The target is a glyoxalase-like domain-containing protein from Cyanobacteriota.

Target sequence: MNAIQISWVLAAENSARLATFYSELFHATLKPGVAEHHCIVQFSDGTQLEIYRPSRRRSFPPRGRALAPCLRLPPSQEPMPELQRLLRNALQRGGSLLEEARLESFGAEAWIHDPEGNPLLLLAPLASVAPMS

Starting minibinder: HARLRIELSDDGRRLRLNLRDADGRRVSDSADVRLRNADGSPFDLSSFDAASPEFSSSGTLAVSLENKNGRIFLSILFRDGSPPQRFALRRRR

Predicted complex (target, then binder):
């Protein structure tokens, strides 16, 4: 029951390469956007990541203490192994680890930079059984 | 301290999420989020109040957005491991 579609919008110097990173990392569908340097990554939960290349009309947004999207794996009974697998794939594709992965009551999470230096929180949610203490 | 400010774009079709300090200065990147109805039509954001939740923060925050039963929820996840804060966008009456 998805009454509202949610799309994150992300600027990139190389929109195709960055979209490929996200699509391969999450096994998401890569789709062309509305213009030449505009790409869409379609996640299985119905959300999207729209990636565009800045232009004269729309310059790169400021960088710094960024608001990062939290991108989620499907829920799992073993969230830390799933997160570690995701991290290994991200590092192979040009991402970098910001902080060591940690286990929380709601799942396993890790902060990374994508290949263009954007901060990102990766989350492997714990399936809806009682959390482990 | 910081606050997350949620603004509408000029065309009313996107949310801009900004991190601001206690003086109201923007101290972080904006994030753009586009919303659409299930039929693909633009979501009417003018029916929602702007939200500016306040919290203590140092450094990067993560935001998770989800649609539950026609309501938009934001969760703010903190880098220091503080408990996430969650709120819903309020419809204007």
């Amino acid at each position: 029951m998805n009454a509202i579609q949610i799309s994150w919008v992300l600027a990139a110097e190389n929109s195709a390469r960055l979209a490929t990173f996200y699509s391969e990392l999450f096994h998401a569908t890569l789709k062309p956007g509305v213009a030449e340097h505009h790409c869409i990554v379609q996640f299985s939960d119905g959300t999207q990541l729209e990636i565009y290349r800045p232009s004269r009309r729309r310059s790169f947004p400021p960088r710094g203490r960024a608001l990062a999207p939290c991108l989620r794996l499907p829920p799992s009974q073993e969230p830390m192994p799933e997160l570690q697998r995701l991290l290994r794939n991200a590092l192979q594709r040009g991402g970098s680890l910001l902080e060591e992965a940690r286990l929380e009551s709601f799942g396993a999470e890790a902060w990374i930079h994508d290949p263009e230096g954007n901060p990102l929180l990766l989350l492997a949610p714990l399936a809806s059984v009682a959390p482990m203490s | 301290h910081a606050r997350l400010r949620i603004e509408l774009s000029d065309d009313g079709r996107r949310l801009r999420l900004n991190l601001r300090d206690a003086d109201g200065r923007r101290v972080s990147d904006s994030a753009d989020v586009r919303l659409r109805n299930a039929d693909g039509s633009p979501f009417d954001l003018s029916s929602f109040d702007a939200a500016s939740p306040e919290f203590s923060s140092s450094g990067t925050l993560a935001v998770s957005l989800e649609n539950k039963n026609g309501r938009i929820f934001l969760s703010i996840l903190f880098r220091d491991g503080s408990p996430p804060q969650r709120f819903a966008l309020r419809r204007r009456r």

Every structure and effect here is computed, with each outcome reflecting how a predicted interface is rated rather than any measurement.

## Position 28

We begin by swapping the binder's S to T at position 28, and the modelled interface deteriorates sharply. In the starting design, our first baseline, this strand serine rests against target A66 and hydrogen-bonds to the backbone of target L67. The mutant cannot be placed reliably, so we have no new contacts to explain the loss. The baseline stands.

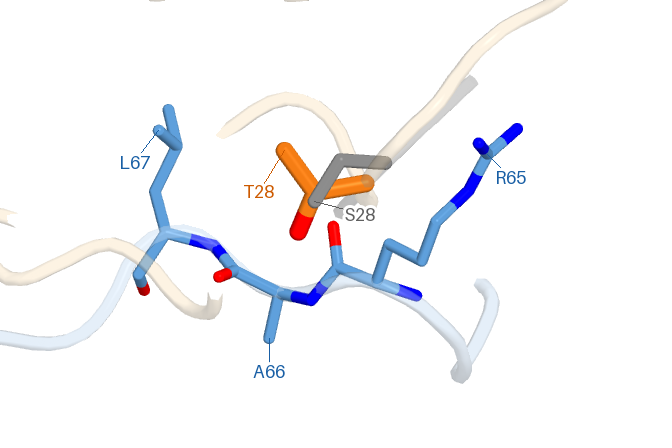
S to T at position 28, overlaid on the earlier pose near target R65, A66 and L67, with the old side chain gray, the new one orange and target residues blue. In every panel, a dashed line is a polar contact in that particular model; some don't hold up in repeat predictions, and the text doesn't count them.

## Position 36

Next comes R to S at position 36, in the same binder strand. This ranks better and becomes the baseline. Both residues pair with target Q5 through the backbone, so the long, charged side chain seems dispensable. Binder S28 loses its contact with target A66, but nothing in the contacts accounts for the gain.

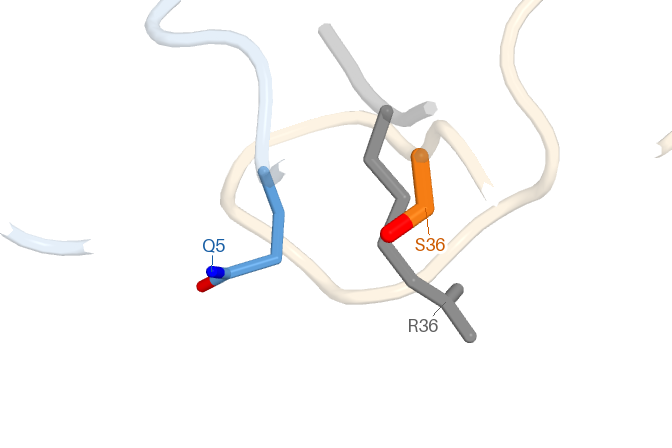
R to S at position 36, beside target Q5.

## Position 31

With A to L at position 31, predicted affinity rises, and we carry the swap forward. Alanine at this strand position reaches only target W8. Leucine keeps that contact and extends to target L67, A68 and P69. The likely benefit is that a larger nonpolar side chain covers more of this hydrophobic patch.

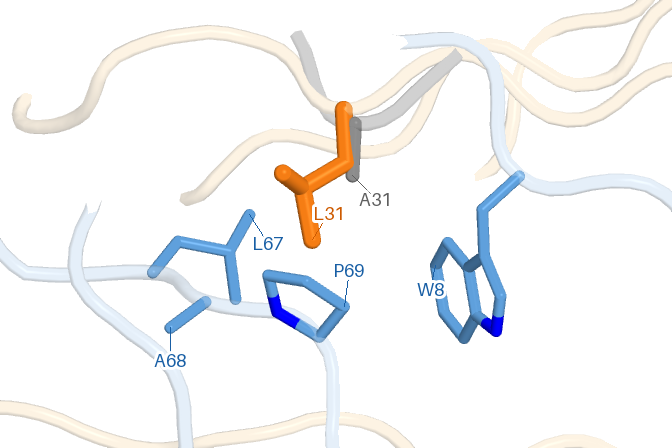
A to L at position 31, with target W8, L67, A68 and P69.

## Position 62

Now we try A to P at position 62, which is computed to be unfavorable and is dropped. Proline touches target W111 and L121, just as alanine does, but binder S64 loses its hydrogen bond to target R72. Proline constrains the backbone and has no amide hydrogen, so it may distort this binder strand, which pairs with the target on either side of the swap.

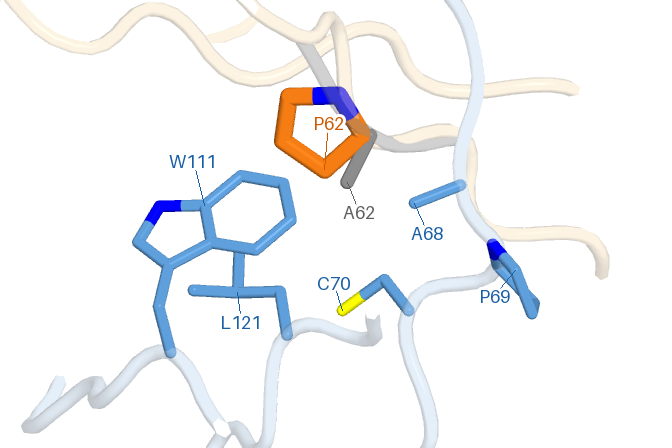
A to P at position 62, among target A68, P69, C70, W111 and L121.

## Position 65

Changing L to R at position 65 ranks far worse, and the baseline holds. The binder's strand leucine lies against target I6 and W8. Arginine keeps I6 and hydrogen-bonds to the backbone of target D45, but gives up W8. That new bond probably cannot pay for lost packing and a charge beside hydrophobic residues.

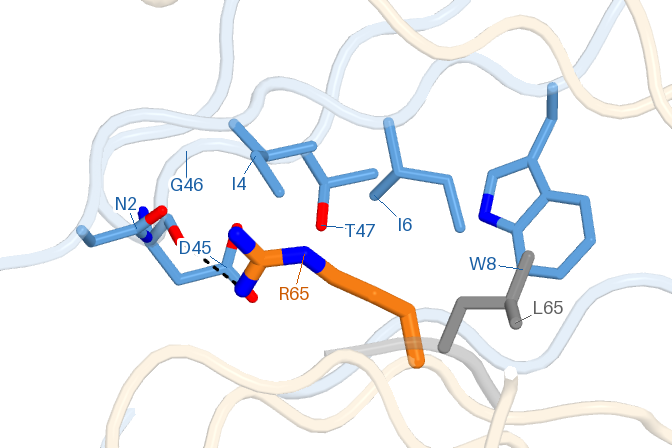
L to R at position 65, near target I6, W8 and D45.

## Positions 36, 60 and 84

This mutant combines S to F at position 36, T to R at position 60 and P to S at position 84. Predicted affinity falls steeply, and no dependable pose emerges. In the baseline, which we keep, binder S36 pairs with target Q5, while two binder loop residues add packing: T60 against target A66 and W111, and P84 against target F106. We cannot tell which swap is responsible.

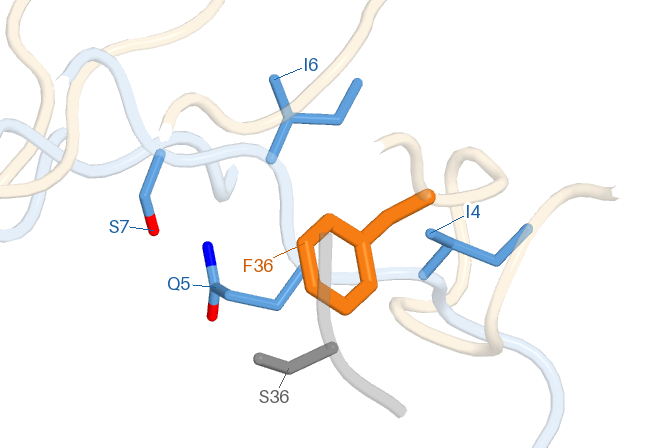
S to F at position 36, overlaid on the earlier pose beside target I4, Q5, I6 and S7.

## Position 31 again

Swapping L to I at position 31 leaves the ranking essentially unchanged, so leucine stays. Isoleucine meets the same target residues, W8, L67, A68 and P69. This patch appears to care more about nonpolar bulk than about where the side chain branches.

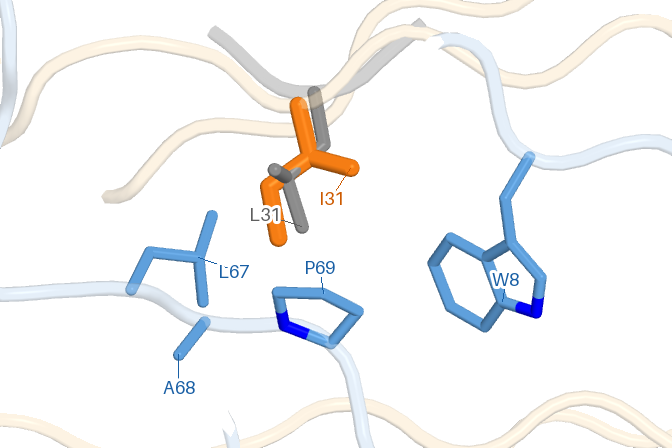
L to I at position 31, with target W8, L67, A68 and P69.

## Positions 18, 61 and 77

Here we make N to S at position 18, L to I at position 61 and L to F at position 77, all in binder strands. Predicted affinity holds about level, and none is kept. Residue 18 only grazes target L67 either way, and residue 61 retains its backbone bonds to target A66 and A68. Phenylalanine adds target L123 to leucine's contacts with C70, F106 and L121, while binder L19 loses target L67. Gains and losses may cancel.

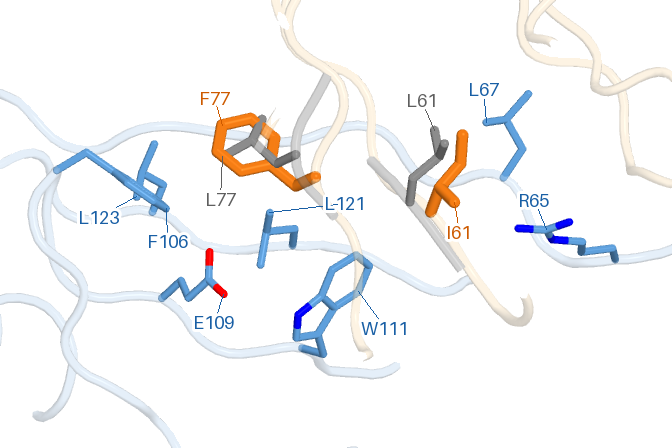
L to F at position 77 and L to I at position 61, with target residues including L67, F106, L121 and L123.

## Position 62 again

With A to V at position 62, the modelled interface deteriorates badly, so alanine remains. Valine adds target C70 to the contacts with W111 and L121, but binder L77 loses both target C70 and F106. The branched side chain seems to crowd out its neighbor, so an extra contact can cost more than it brings.

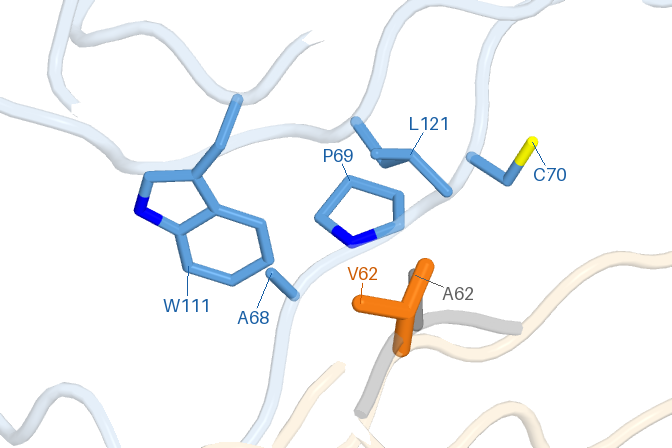
A to V at position 62, near target C70, W111 and L121.

## Position 36 again

S to L at position 36 is computed to be strongly unfavorable and is discarded. Serine pairs with the backbone of target Q5, whereas the leucine mutant has no trustworthy pose. Size alone is a poor explanation, since arginine fits here in the starting design. With arginine and serine accommodated, and both the leucine and phenylalanine mutants faring poorly, the site may prefer polar residues.

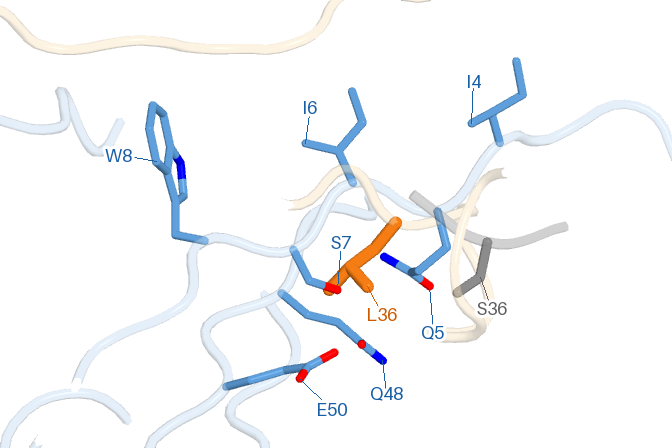
S to L at position 36, overlaid on the earlier pose near target Q5, S7, Q48 and E50.

## Positions 29, 33 and 62

We now combine D to M at position 29, V to Y at position 33 and A to Y at position 62. The mutant ranks far worse, with no reliable placement, and we keep the baseline. The original strand residues touch target P61, target W8, and target W111 and L121, respectively. Tyrosine at 62 is a plausible culprit, given the result with valine, but the effects cannot be separated.

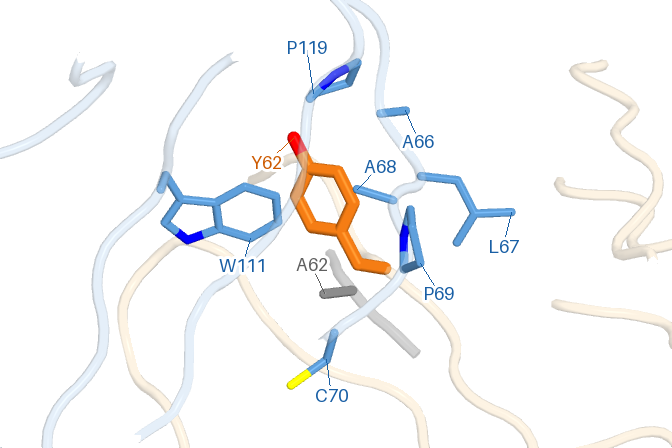
A to Y at position 62, overlaid on the earlier pose near target A68, C70, W111 and P119.

## Position 81

G to R at position 81, in a binder loop, makes no real difference to predicted affinity and is not adopted. Glycine scarcely reaches target R102 and E104. Arginine forms a salt bridge with E104 but also lies against the positively charged R102, so attraction and repulsion may offset each other.

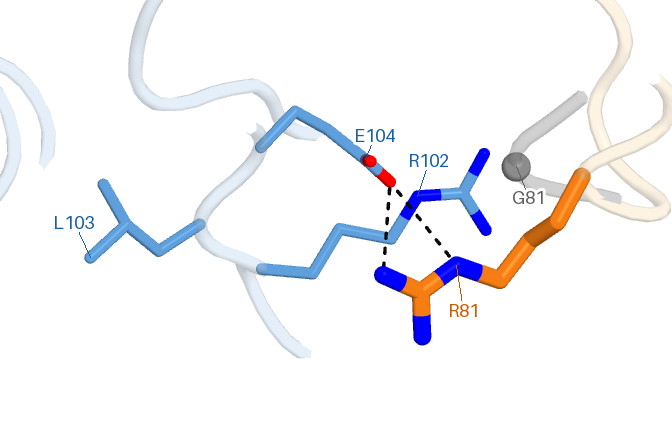
G to R at position 81, beside target R102, L103 and E104.

## Position 60

Replacing T with V at position 60 makes predicted affinity fall sharply, and the baseline stays. This binder loop threonine touches target A66 and W111; with valine, the pose becomes uncertain. The two residues are nearly the same shape, which suggests that the hydroxyl matters, although threonine's contacts with the target do not show why.

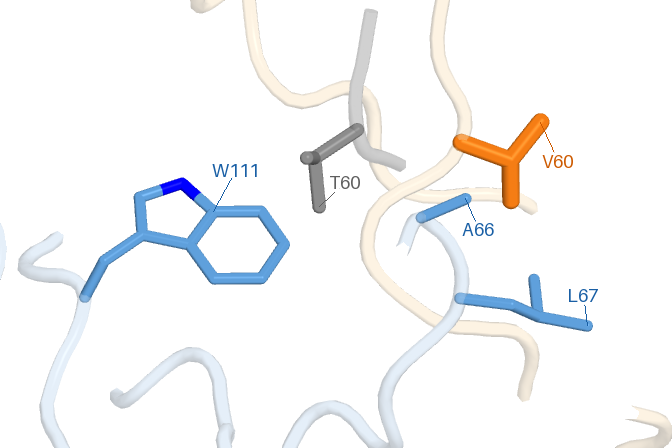
T to V at position 60, overlaid on the earlier pose near target A66, L67 and W111.

## Positions 28, 61 and 77

This mutant brings together S to T at position 28, L to I at position 61 and L to F at position 77. The modelled interface improves, and all three enter the baseline. Binder T28 gains a backbone bond to target G64, and binder D29 now bonds to the backbone of target R65 and A66. Binder I61 keeps its strand pairing but loses target L67, while binder F77 adds target W111.

Notice that the swap at 28 fares badly alone in the starting design, and the other two bring no gain alongside S18. Their value seems to depend on context, and this comparison credits no single swap.

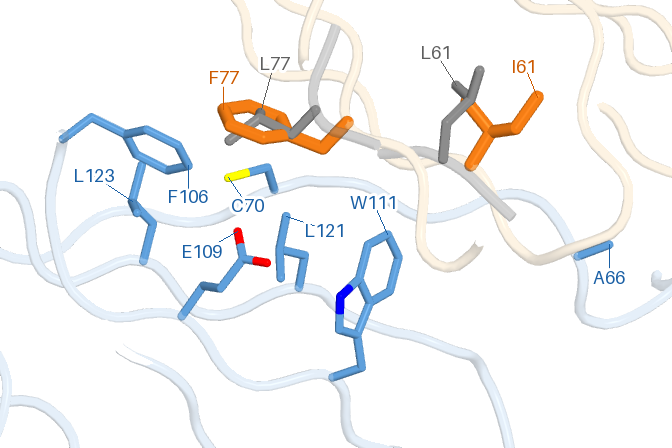
L to F at position 77 and L to I at position 61, with target residues including A66, C70, F106, W111 and L121.

## Positions 30, 61 and 64

Next are S to H at position 30, I to V at position 61 and S to T at position 64. Together they are computed to be highly unfavorable, and we drop them. Binder residue 30 loses its backbone bond to target P62, and residue 64 loses its hydrogen bond to target R72, though V61 keeps the strand pairing. Binder T28 also lets go of target G64. Weaker polar anchoring may explain the decline, but no swap is isolated.

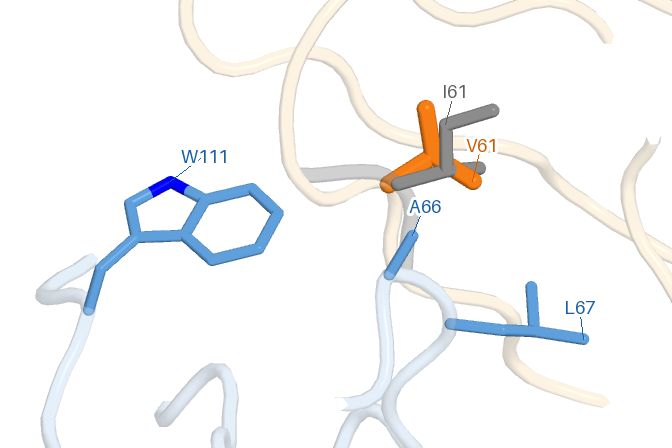
I to V at position 61, near target A66, L67 and W111.

## Positions 35, 59 and 65

We try L to A at position 35, G to I at position 59 and L to I at position 65. This ranks much worse, leaving the baseline in place. Alanine hardly reaches target I4 and I6, which binder L35 covers. Loop residue 59 only brushes target A66 either way. Binder I65 still meets target I6 and W8, but its backbone bond to target R72 is gone. The losses at 35 and 65 could both contribute.

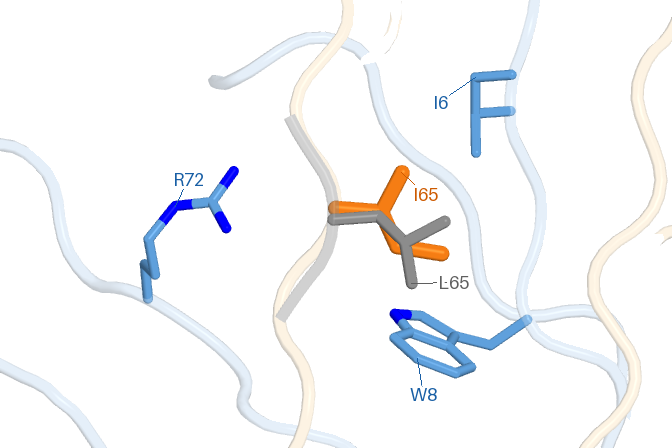
L to I at position 65, with target I6, W8 and R72.

## Position 29

For D to Y at position 29, predicted affinity falls, so we retain aspartate. It hydrogen-bonds to the backbone of target G64, R65 and A66. Tyrosine leans on target A66 and L67 but makes none of those bonds. This target loop appears better served by a compact hydrogen-bonding side chain than by an aromatic ring.

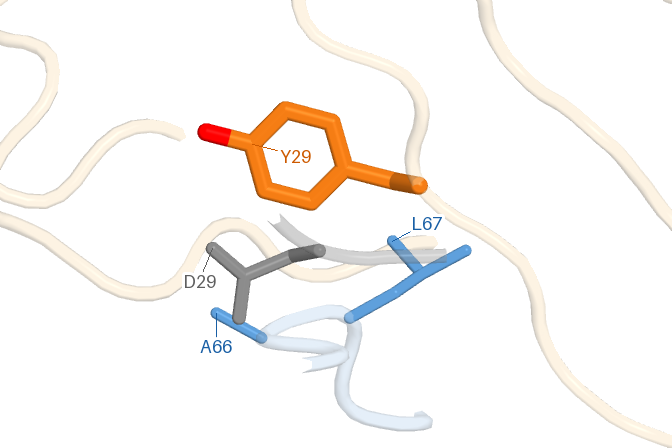
D to Y at position 29, near target A66 and L67, with the old binder overlaid on the new pose.

## Positions 19, 63 and 79

This mutant carries L to F at position 19, V to I at position 63 and R to H at position 79. The modelled interface deteriorates markedly, and none is retained. Binder F19 loses target L67, while binder I63 gains it and keeps its backbone pairing. In the binder loop, histidine trades arginine's salt bridge with target E99 for a hydrogen bond. Crowding around target L67 and the lost charge pair are both possible causes.

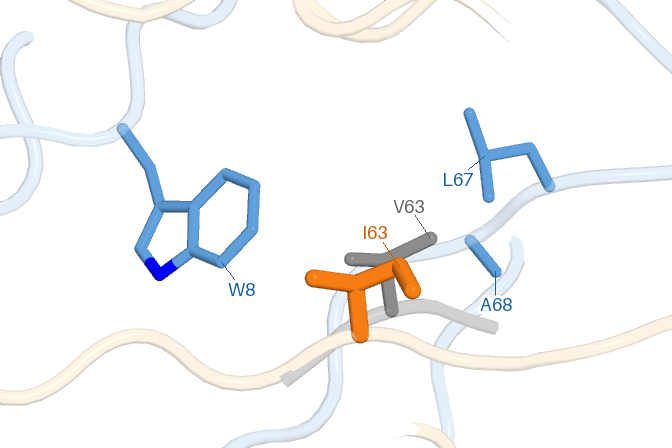
V to I at position 63, with target W8, L67 and A68.

## Position 77

We swap F back to L at position 77. The mutant ranks far worse, so phenylalanine stays. Leucine still touches target C70, F106 and L121 but misses W111, and binder T28 loses its bond to target G64. Because this swap is made alone, it shows that F77 matters in this baseline, probably by filling the aromatic, hydrophobic patch more fully.

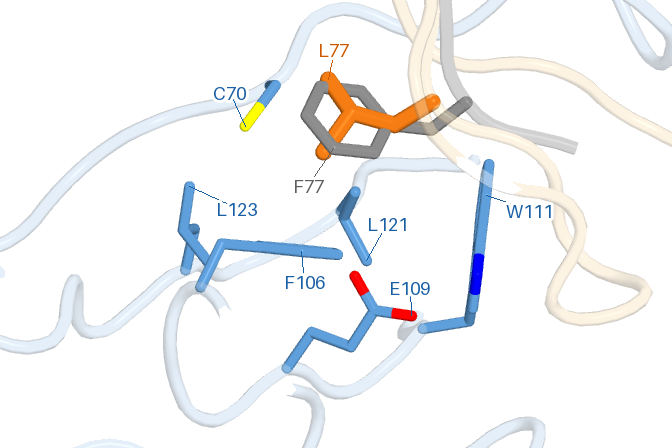
F to L at position 77, among target C70, F106, W111, L121 and L123.

## What this target asks of a binder

The best design overall carries S to T at position 28, A to L at position 31, R to S at position 36, L to I at position 61 and L to F at position 77. It ranks far better than the start, with a confidently predicted interface.

Final sequence: HARLRIELSDDGRRLRLNLRDADGRRVTDSLDVRLSNADGSPFDLSSFDAASPEFSSSGTIAVSLENKNGRIFLSIFFRDGSPPQRFALRRRR

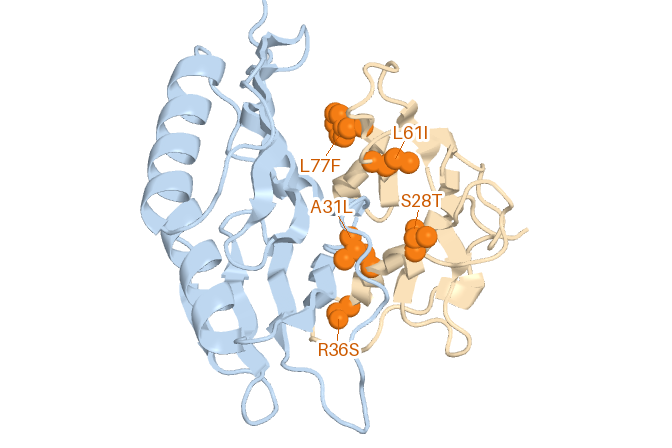
The final complex, with the target pale blue, the binder pale orange and side chains that differ from the start as orange spheres.

The predictions favor backbone pairing along two stretches: binder 32 to 38 with target A3 to V9, and binder 61 to 65 with target A66 to R72. They favor nonpolar cover for target I4, I6, W8 and L67, with leucine or isoleucine at binder 31 and leucines at 35 and 65. Against target W111 and L121, they favor a small alanine at binder 62 beside an aromatic F77.

Among the binder's polar residues, they favor D29 against the target's G64 to A66 loop, serine at 36 and threonine at 60. The best design also keeps binder S64 bonded to target R72, and salt bridges from binder R34, E66 and R79 to target E50, R72 and E99, respectively, although none is tested alone.

The predictions argue against proline or extra bulk at binder 62, arginine at 65, tyrosine at 29, large hydrophobic residues at 36 and removing the hydroxyl at 60. Threonine at 28 is favored only in combination, so it should be judged together with the rest of the design.